# Nanobody design against the putative regulatory protein MalR

Target sequence (MalR, possibly one domain of it): MIDFESKFGKCPMYYTMSAVEGKWKWIILWEIYKAEVIRYNKLREELQPIAHKTLSKQLKELETSKLIHREQYNEVPPKVEYSLTNEGKTLIPILELMYQWGEKHIPKKE

Starting nanobody (VHH, 114 residues): DVQLQESGGGLVQAGGSLRLSCAASGSILSLMKIGWWRQAPGKEREFVARIFLKEDIGLADSVKGRFTISIDSAENTLALQMNRLKPEDTAVYYCFAYRGGDYWGQGTQVTVSS

Predicted structure:
Amino acid sequence: MIDFESKFGKCPMYYTMSAVEGKWKWIILWEIYKAEVIRYNKLREELQPIAHKTLSKQLKELETSKLIHREQYNEVPPKVEYSLTNEGKTLIPILELMYQWGEKHIPKKE
Amino acid sequence: DVQLQESGGGLVQAGGSLRLSCAASGSILSLMKIGWWRQAPGKEREFVARIFLKEDIGLADSVKGRFTISIDSAENTLALQMNRLKPEDTAVYYCFAYRGGDYWGQGTQVTVSS
Repeated sequence: MIDFESKFGKCPMYYTMSAVEGKWKWIILWEIYKAEVIRYNKLREELQPIAHKTLSKQLKELETSKLIHREQYNEVPPKVEYSLTNEGKTLIPILELMYQWGEKHIPKKE
Repeated sequence: DVQLQESGGGLVQAGGSLRLSCAASGSILSLMKIGWWRQAPGKEREFVARIFLKEDIGLADSVKGRFTISIDSAENTLALQMNRLKPEDTAVYYCFAYRGGDYWGQGTQVTVSS
């Protein structure tokens, strides 16, 4: 029996989907890209109704995948900021195409 | 490719104002993101301000209330109005833009004396 990893483990499309899977990761990357540099609380505000635990988990996974950079500044009060890594920036052309497609296809309702 | 050229830098006393301009080689309104970063001596580049999709303005906390970013579509330029300047604002200011990749100007020096 061929399992999913054996069949799709070398598939570039599957690799991309694995790195940024789920409801939130693409829009988190978009919001960070949009802002250039964004603080955790501001990002959470932009992504309401996302739960704090969910956002924290998604950010951790994106950091582990080396797509975002987390910077903590030792000032008073402490400041934590997020930005895209160089690798994360390589996804921006894909995000732009997703945005353009969505812009053309979102129904115009009030 | 996008070519960016900054102007308007110079020496100013604390409390003063400067207006930076950034000229772009193509239509500035076609750029998804355009803005300013700065680099002080011995420090890493620091985000200052940007405009996203022509209208969504973001400013770094350190410059909110003092700096204003805008596009002059008739002149095809990005502007940074810097008011109530502090010595801490001393840096090389870089224009940046995104269109299929990152583009940076060569920078313009801003020096704020006490």

The site on MalR takes in the helical residues W30, Y33, K34 and A35, along with loop residues E36, V37 and R39. It extends to K79 and E81 in strands and to another helical stretch bearing K89, I92, P93, E96 and Y99. Residues are numbered sequentially along each chain, without an antibody numbering scheme.

All structures here are modeled, and every verdict on binding is a prediction drawn from those models, not a measurement. Each variant is compared with the working design, the best one so far.

## 1. D102Y

This edit replaces an aspartate in the binder's CDR3 with tyrosine. The starting design has no reliable placement on MalR, so D102 has no contacts to describe.

The variant scores above the start and becomes the working design. Y102 hydrogen-bonds to target E36 and packs against target K89. Tyrosine probably suits this spot because its ring can lie along a lysine's hydrocarbon stem while its hydroxyl serves a glutamate that aspartate would repel.

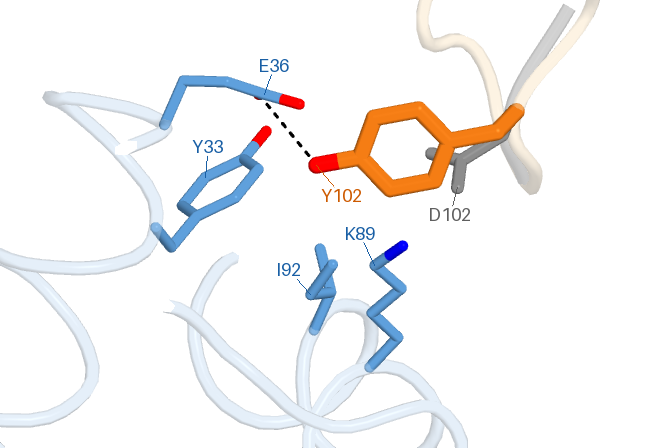
D102Y near target Y33, E36, K89 and I92, with the old side chain gray, the new one orange and target residues blue. Only one of the repeated predictions is pictured each time, with dashes for its possible hydrogen bonds; some don't hold up in repeat predictions, and the text doesn't count them.

## 2. F52E

Binder F52, in CDR2, rests against target W30, Y33 and K34. Here it becomes glutamate.

The edit is expected to hurt badly and is dropped. The model no longer settles on a bound arrangement. Glutamate could in principle pair with target K34, but that apparently cannot replace a ring nestled among aromatic side chains.

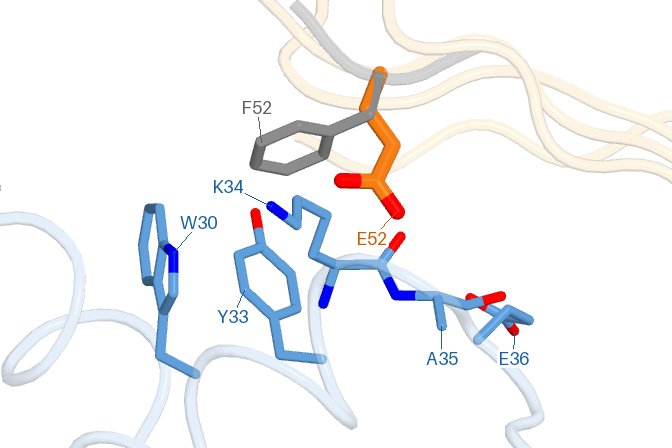
F52E overlaid on the working design's pose, with target W30, Y33, K34, A35 and E36.

## 3. Y98F

The binder's CDR3 residue Y98 packs against target I92 and E96. Phenylalanine keeps the ring and removes the hydroxyl.

This variant is expected to be a weaker binder, so Y98 stays. F98 retains that packing and also reaches target Y33, as does binder M32. The contacts do not explain the decline, since no hydrogen bond from the hydroxyl was evident.

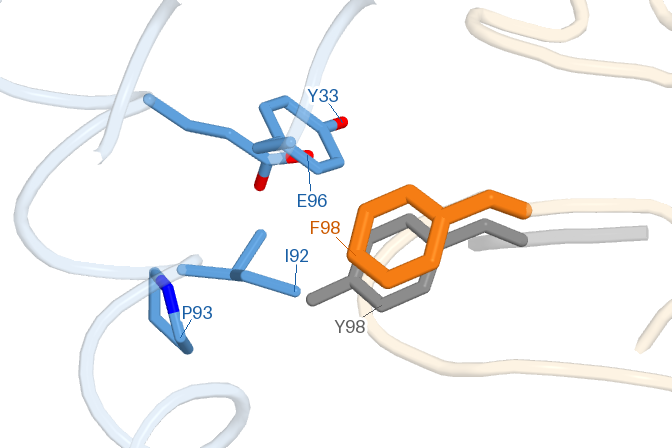
Y98F beside target Y33, I92, P93 and E96.

## 4. F52M

Methionine, hydrophobic but flexible, replaces the binder ring that lies against target W30, Y33 and K34.

The result scores below the working design and is set aside. M52 touches the same residues. Elsewhere, binder K54 forms a salt bridge with target E103, and binder E55 packs and pairs with target K34, while binder W37 stops packing on target E36. The new charge pairs do not make up the difference, possibly because a flexible chain fits the aromatic patch less well than a flat ring.

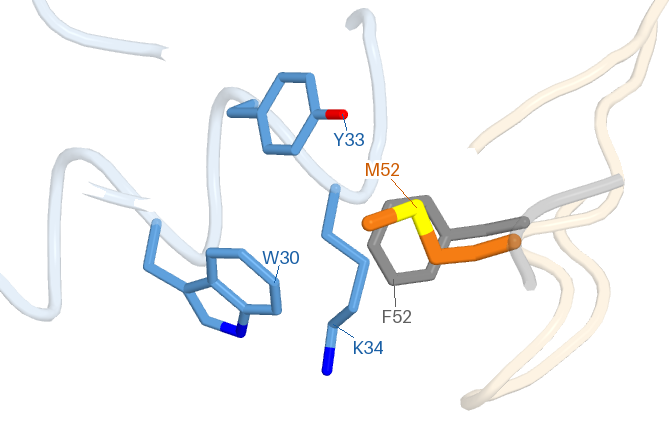
F52M with target W30, Y33 and K34.

## 5. F52I

Binder F52, the CDR2 contact with target W30, Y33 and K34, changes to the branched hydrophobic residue isoleucine.

A much weaker binder is expected, and F52 is retained. No dependable pose emerges. Hydrophobicity alone seems insufficient: isoleucine is shorter than phenylalanine or methionine and branches near the backbone, so it may fail to span the patch.

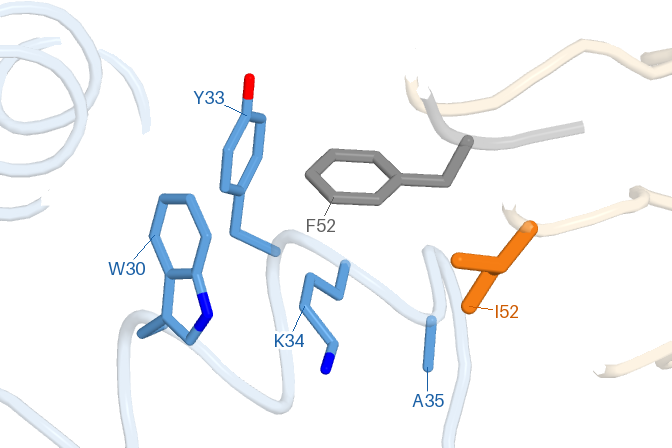
F52I with target W30, Y33, K34 and A35.

## 6. D56I

Binder D56, also in CDR2, only grazes target K34. Isoleucine swaps its negative charge for a nonpolar side chain.

The variant scores far below the working design and is discarded. Its placement on MalR becomes uncertain, which is more than so faint a contact can explain. Aspartate may help shape the loop or offer a favorable charge near target K34.

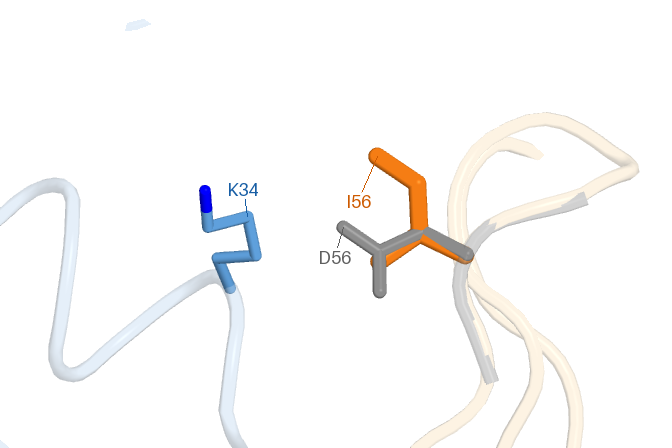
D56I overlaid on the working design's pose, near target K34.

## 7. L53A

Binder L53, in CDR2, makes marginal contact with target Y99. Alanine trims it to a methyl group.

This edit is expected to help, and it joins D102Y in the working design. A53 has no consistent contact with MalR. Binder R50 gains a hydrogen bond to the backbone of target A35, while binder M32 loses its packing on target E96. The benefit is probably indirect, with less bulk letting CDR2 settle differently.

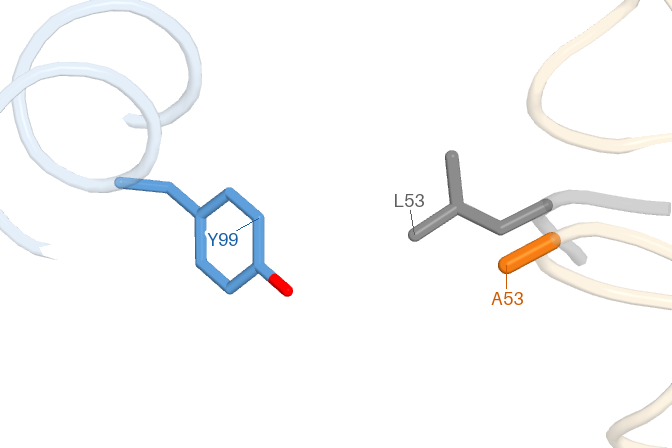
L53A near target Y99.

## 8. F52I with A53 present

Isoleucine again replaces binder F52, now with alanine next door. In this background the ring still sits against target W30, Y33 and K34.

The variant falls far below the working design in score and is not kept. Once more the model finds no convincing pose. Trimming the neighbor does not rescue isoleucine, which suggests that the problem lies in its own shape.

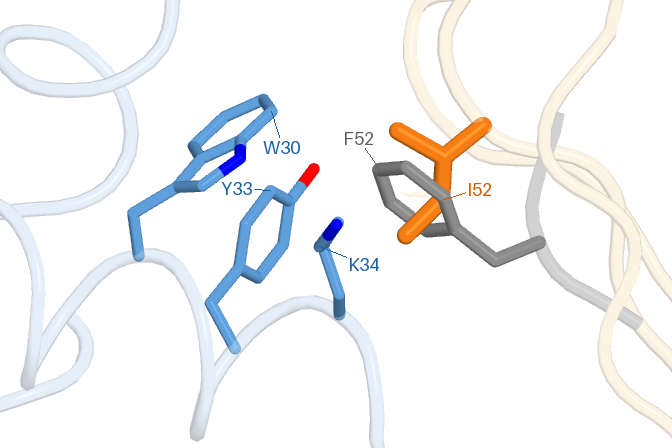
F52I in the A53 background, with target W30, Y33 and K34.

## 9. M32R

In the binder's CDR1, M32 now only brushes target Y33 and E96. Arginine puts a long, positively charged side chain in its place.

The variant is expected to be a stronger binder, and the working design now carries D102Y, L53A and M32R. R32 packs against target E96 and forms a salt bridge with it. The gain likely comes from turning a loose contact into a complementary charge pair.

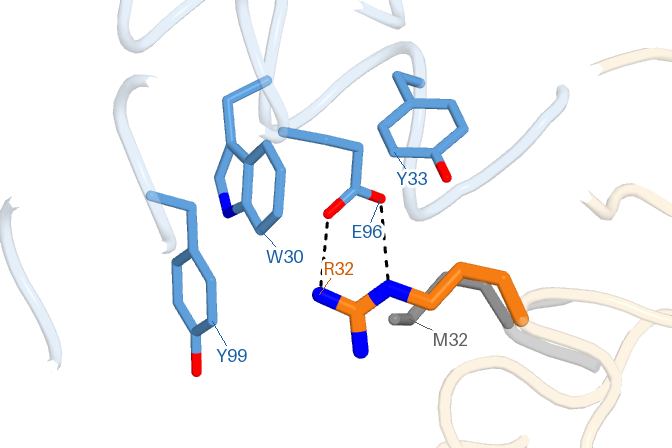
M32R among target W30, Y33, E96 and Y99.

## 10. R99D

Binder R99 lies in CDR3 and has no lasting contact with the target. Aspartate reverses its charge.

The score is essentially unchanged, and the working design keeps R99. D99 does not engage MalR either. Charge seems to matter little at a position without a partner, even within a CDR.

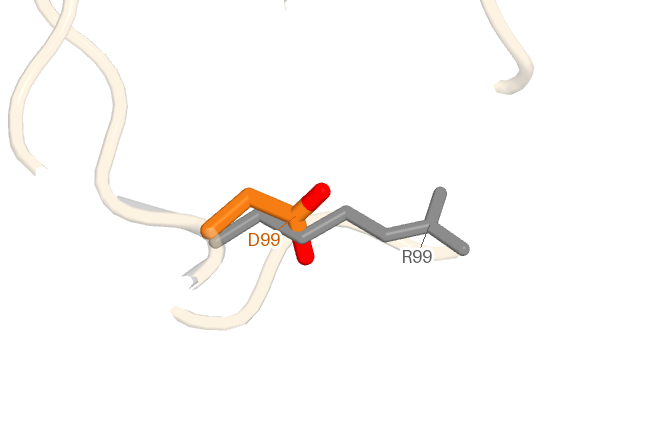
R99D, with no target residue close enough to be drawn.

## 11. F52Q

Glutamine, polar but uncharged, takes the place of binder F52 and its packing on target W30, Y33 and K34.

This is expected to hurt severely, so it is left out. The complex has no reliable arrangement. Because glutamine is neutral, the earlier result with glutamate probably reflects the missing ring and not just the added charge.

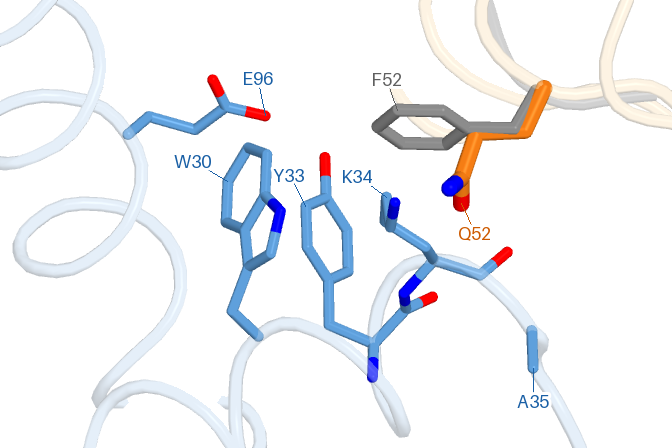
F52Q overlaid on the working design's pose, with target W30, Y33, K34, A35 and E96.

## 12. Y98F with R32 and A53 present

The hydroxyl is again removed from binder Y98, which in the current working design packs against target Y33 and I92.

The variant scores below the working design, and tyrosine remains. F98 has the same packing partners, so the contacts again offer no explanation. Seeing the same result in both backgrounds does suggest a useful role for the hydroxyl, perhaps in keeping the ring's edge compatible with water.

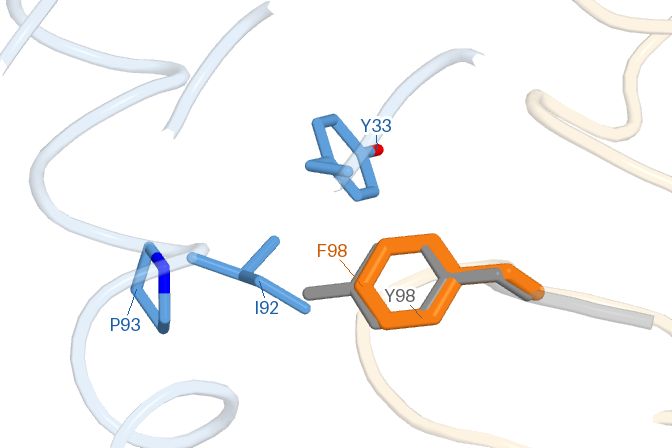
Y98F beside target Y33, I92 and P93.

## 13. R32E

Binder R32 packs against target E96 and forms a salt bridge with it. Glutamate flips the charge at this CDR1 position.

Binding is expected to weaken, and R32 is kept. E32 hydrogen-bonds to target Y33, but it loses the salt bridge and puts a negative charge close to target E96. Together with M32R, this supports charge complementarity as the reason arginine is favored.

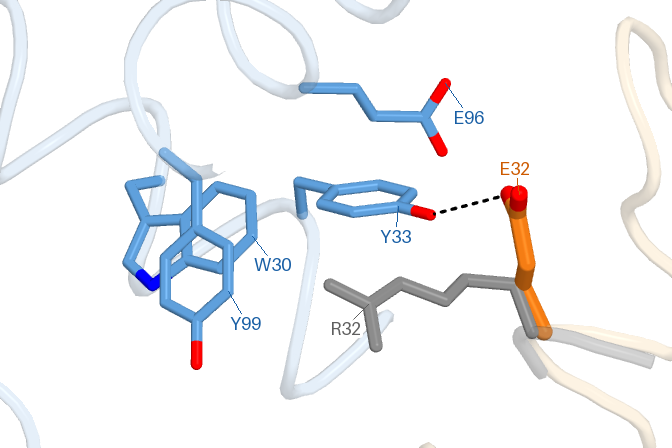
R32E among target W30, Y33, E96 and Y99.

## 14. Y102G

Binder Y102 hydrogen-bonds to target E36 and leans on target K89. Glycine removes the side chain entirely.

The edit is expected to hurt and is not carried forward. G102 makes no steady contact, and the variant declines even though binder D61 no longer sits close to the like-charged target E81. Tyrosine therefore seems to contribute through its own contacts, beyond simply removing the original aspartate, though glycine may also loosen the loop.

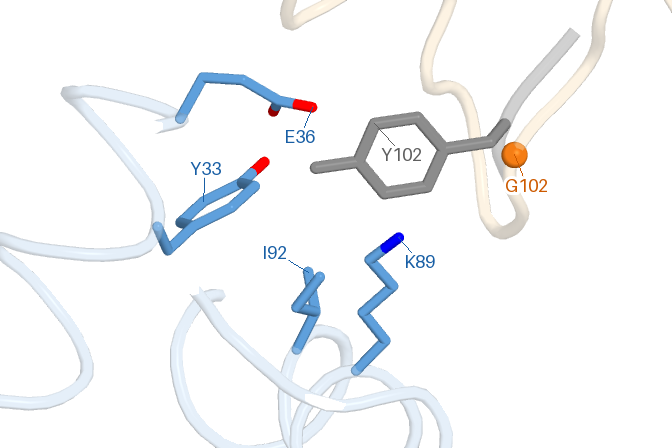
Y102G near target Y33, E36, K89 and I92.

## 15. R50Y

Binder R50, in CDR2, hydrogen-bonds to the backbone of target K34 and A35 and packs against A35. It is changed to tyrosine.

This variant scores far below the working design, which keeps R50. Y50 packs against target K34 and A35, and binder D56 gains a salt bridge with K34, but the backbone hydrogen bonds are gone. Arginine is well suited to the exposed carbonyls at the end of a helix, and the new contacts appear to be a poor substitute.

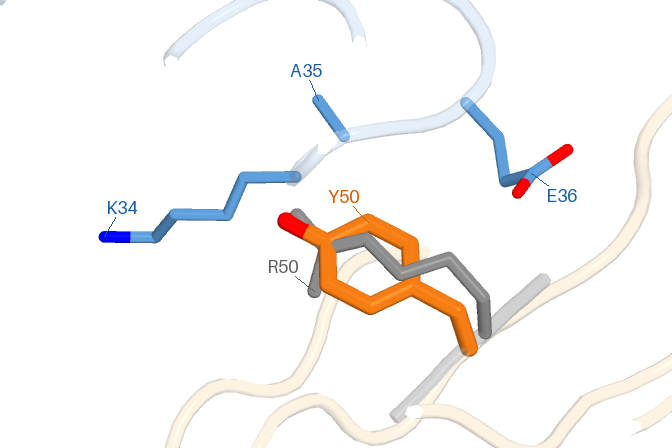
R50Y with target K34, A35 and E36.

## 16. F52R

Arginine, long and positively charged with a flat tip, replaces the binder's F52 against target W30, Y33 and K34.

The variant is expected to be a far weaker binder and is dropped. The model cannot place it with confidence. Arginine can stack on aromatic rings, but here it would bring a positive charge beside target K34 and give up a hydrophobic ring.

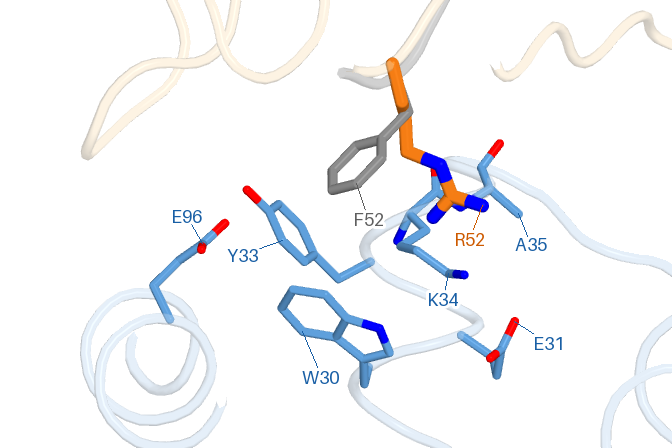
F52R overlaid on the working design's pose, with target W30, E31, Y33, K34, A35 and E96.

## The best design

Final sequence: DVQLQESGGGLVQAGGSLRLSCAASGSILSLRKIGWWRQAPGKEREFVARIFAKEDIGLADSVKGRFTISIDSAENTLALQMNRLKPEDTAVYYCFAYRGGYYWGQGTQVTVSS

The best design comes from variant 9 and carries M32R, L53A and D102Y. It scores far above the start, and its predicted interface is moderately confident.

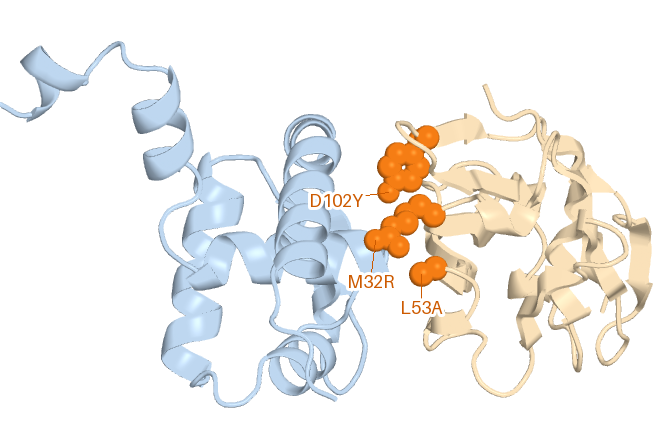
The final complex, with MalR pale blue, the nanobody pale orange and side chains that differ from the start shown as orange spheres.

## What MalR wants from a binder

The predictions favor an aromatic ring at binder position 52, against target W30, Y33 and K34. Phenylalanine beats every replacement tried: methionine keeps a pose but scores lower, while isoleucine, glutamate, glutamine and arginine lose the pose. They also favor arginine at binder 50 for the backbone of target K34 and A35, arginine at 32 for target E96, tyrosine at 98 against target Y33 and I92, and tyrosine at 102 for target E36 and K89.

Other modeled contacts were never tested by an edit. Binder K33 packs on target Y33, hydrogen-bonds to its backbone and forms a salt bridge with target E36. Binder F96 and framework residues W37 and F47 also pack around E36, with W37 hydrogen-bonding to it and both framework rings covering target V37. Binder D61 pairs with target R39, though it lies near the like-charged E81.

At the binder's margins, the predictions prefer alanine to leucine at 53, strongly prefer aspartate to isoleucine at 56, and accept either charge at 99. They argue against placing an acid beside target E96, removing the hydroxyl at binder 98 or the side chain at 102, and above all giving up the F52 ring or the backbone hydrogen bonds of R50.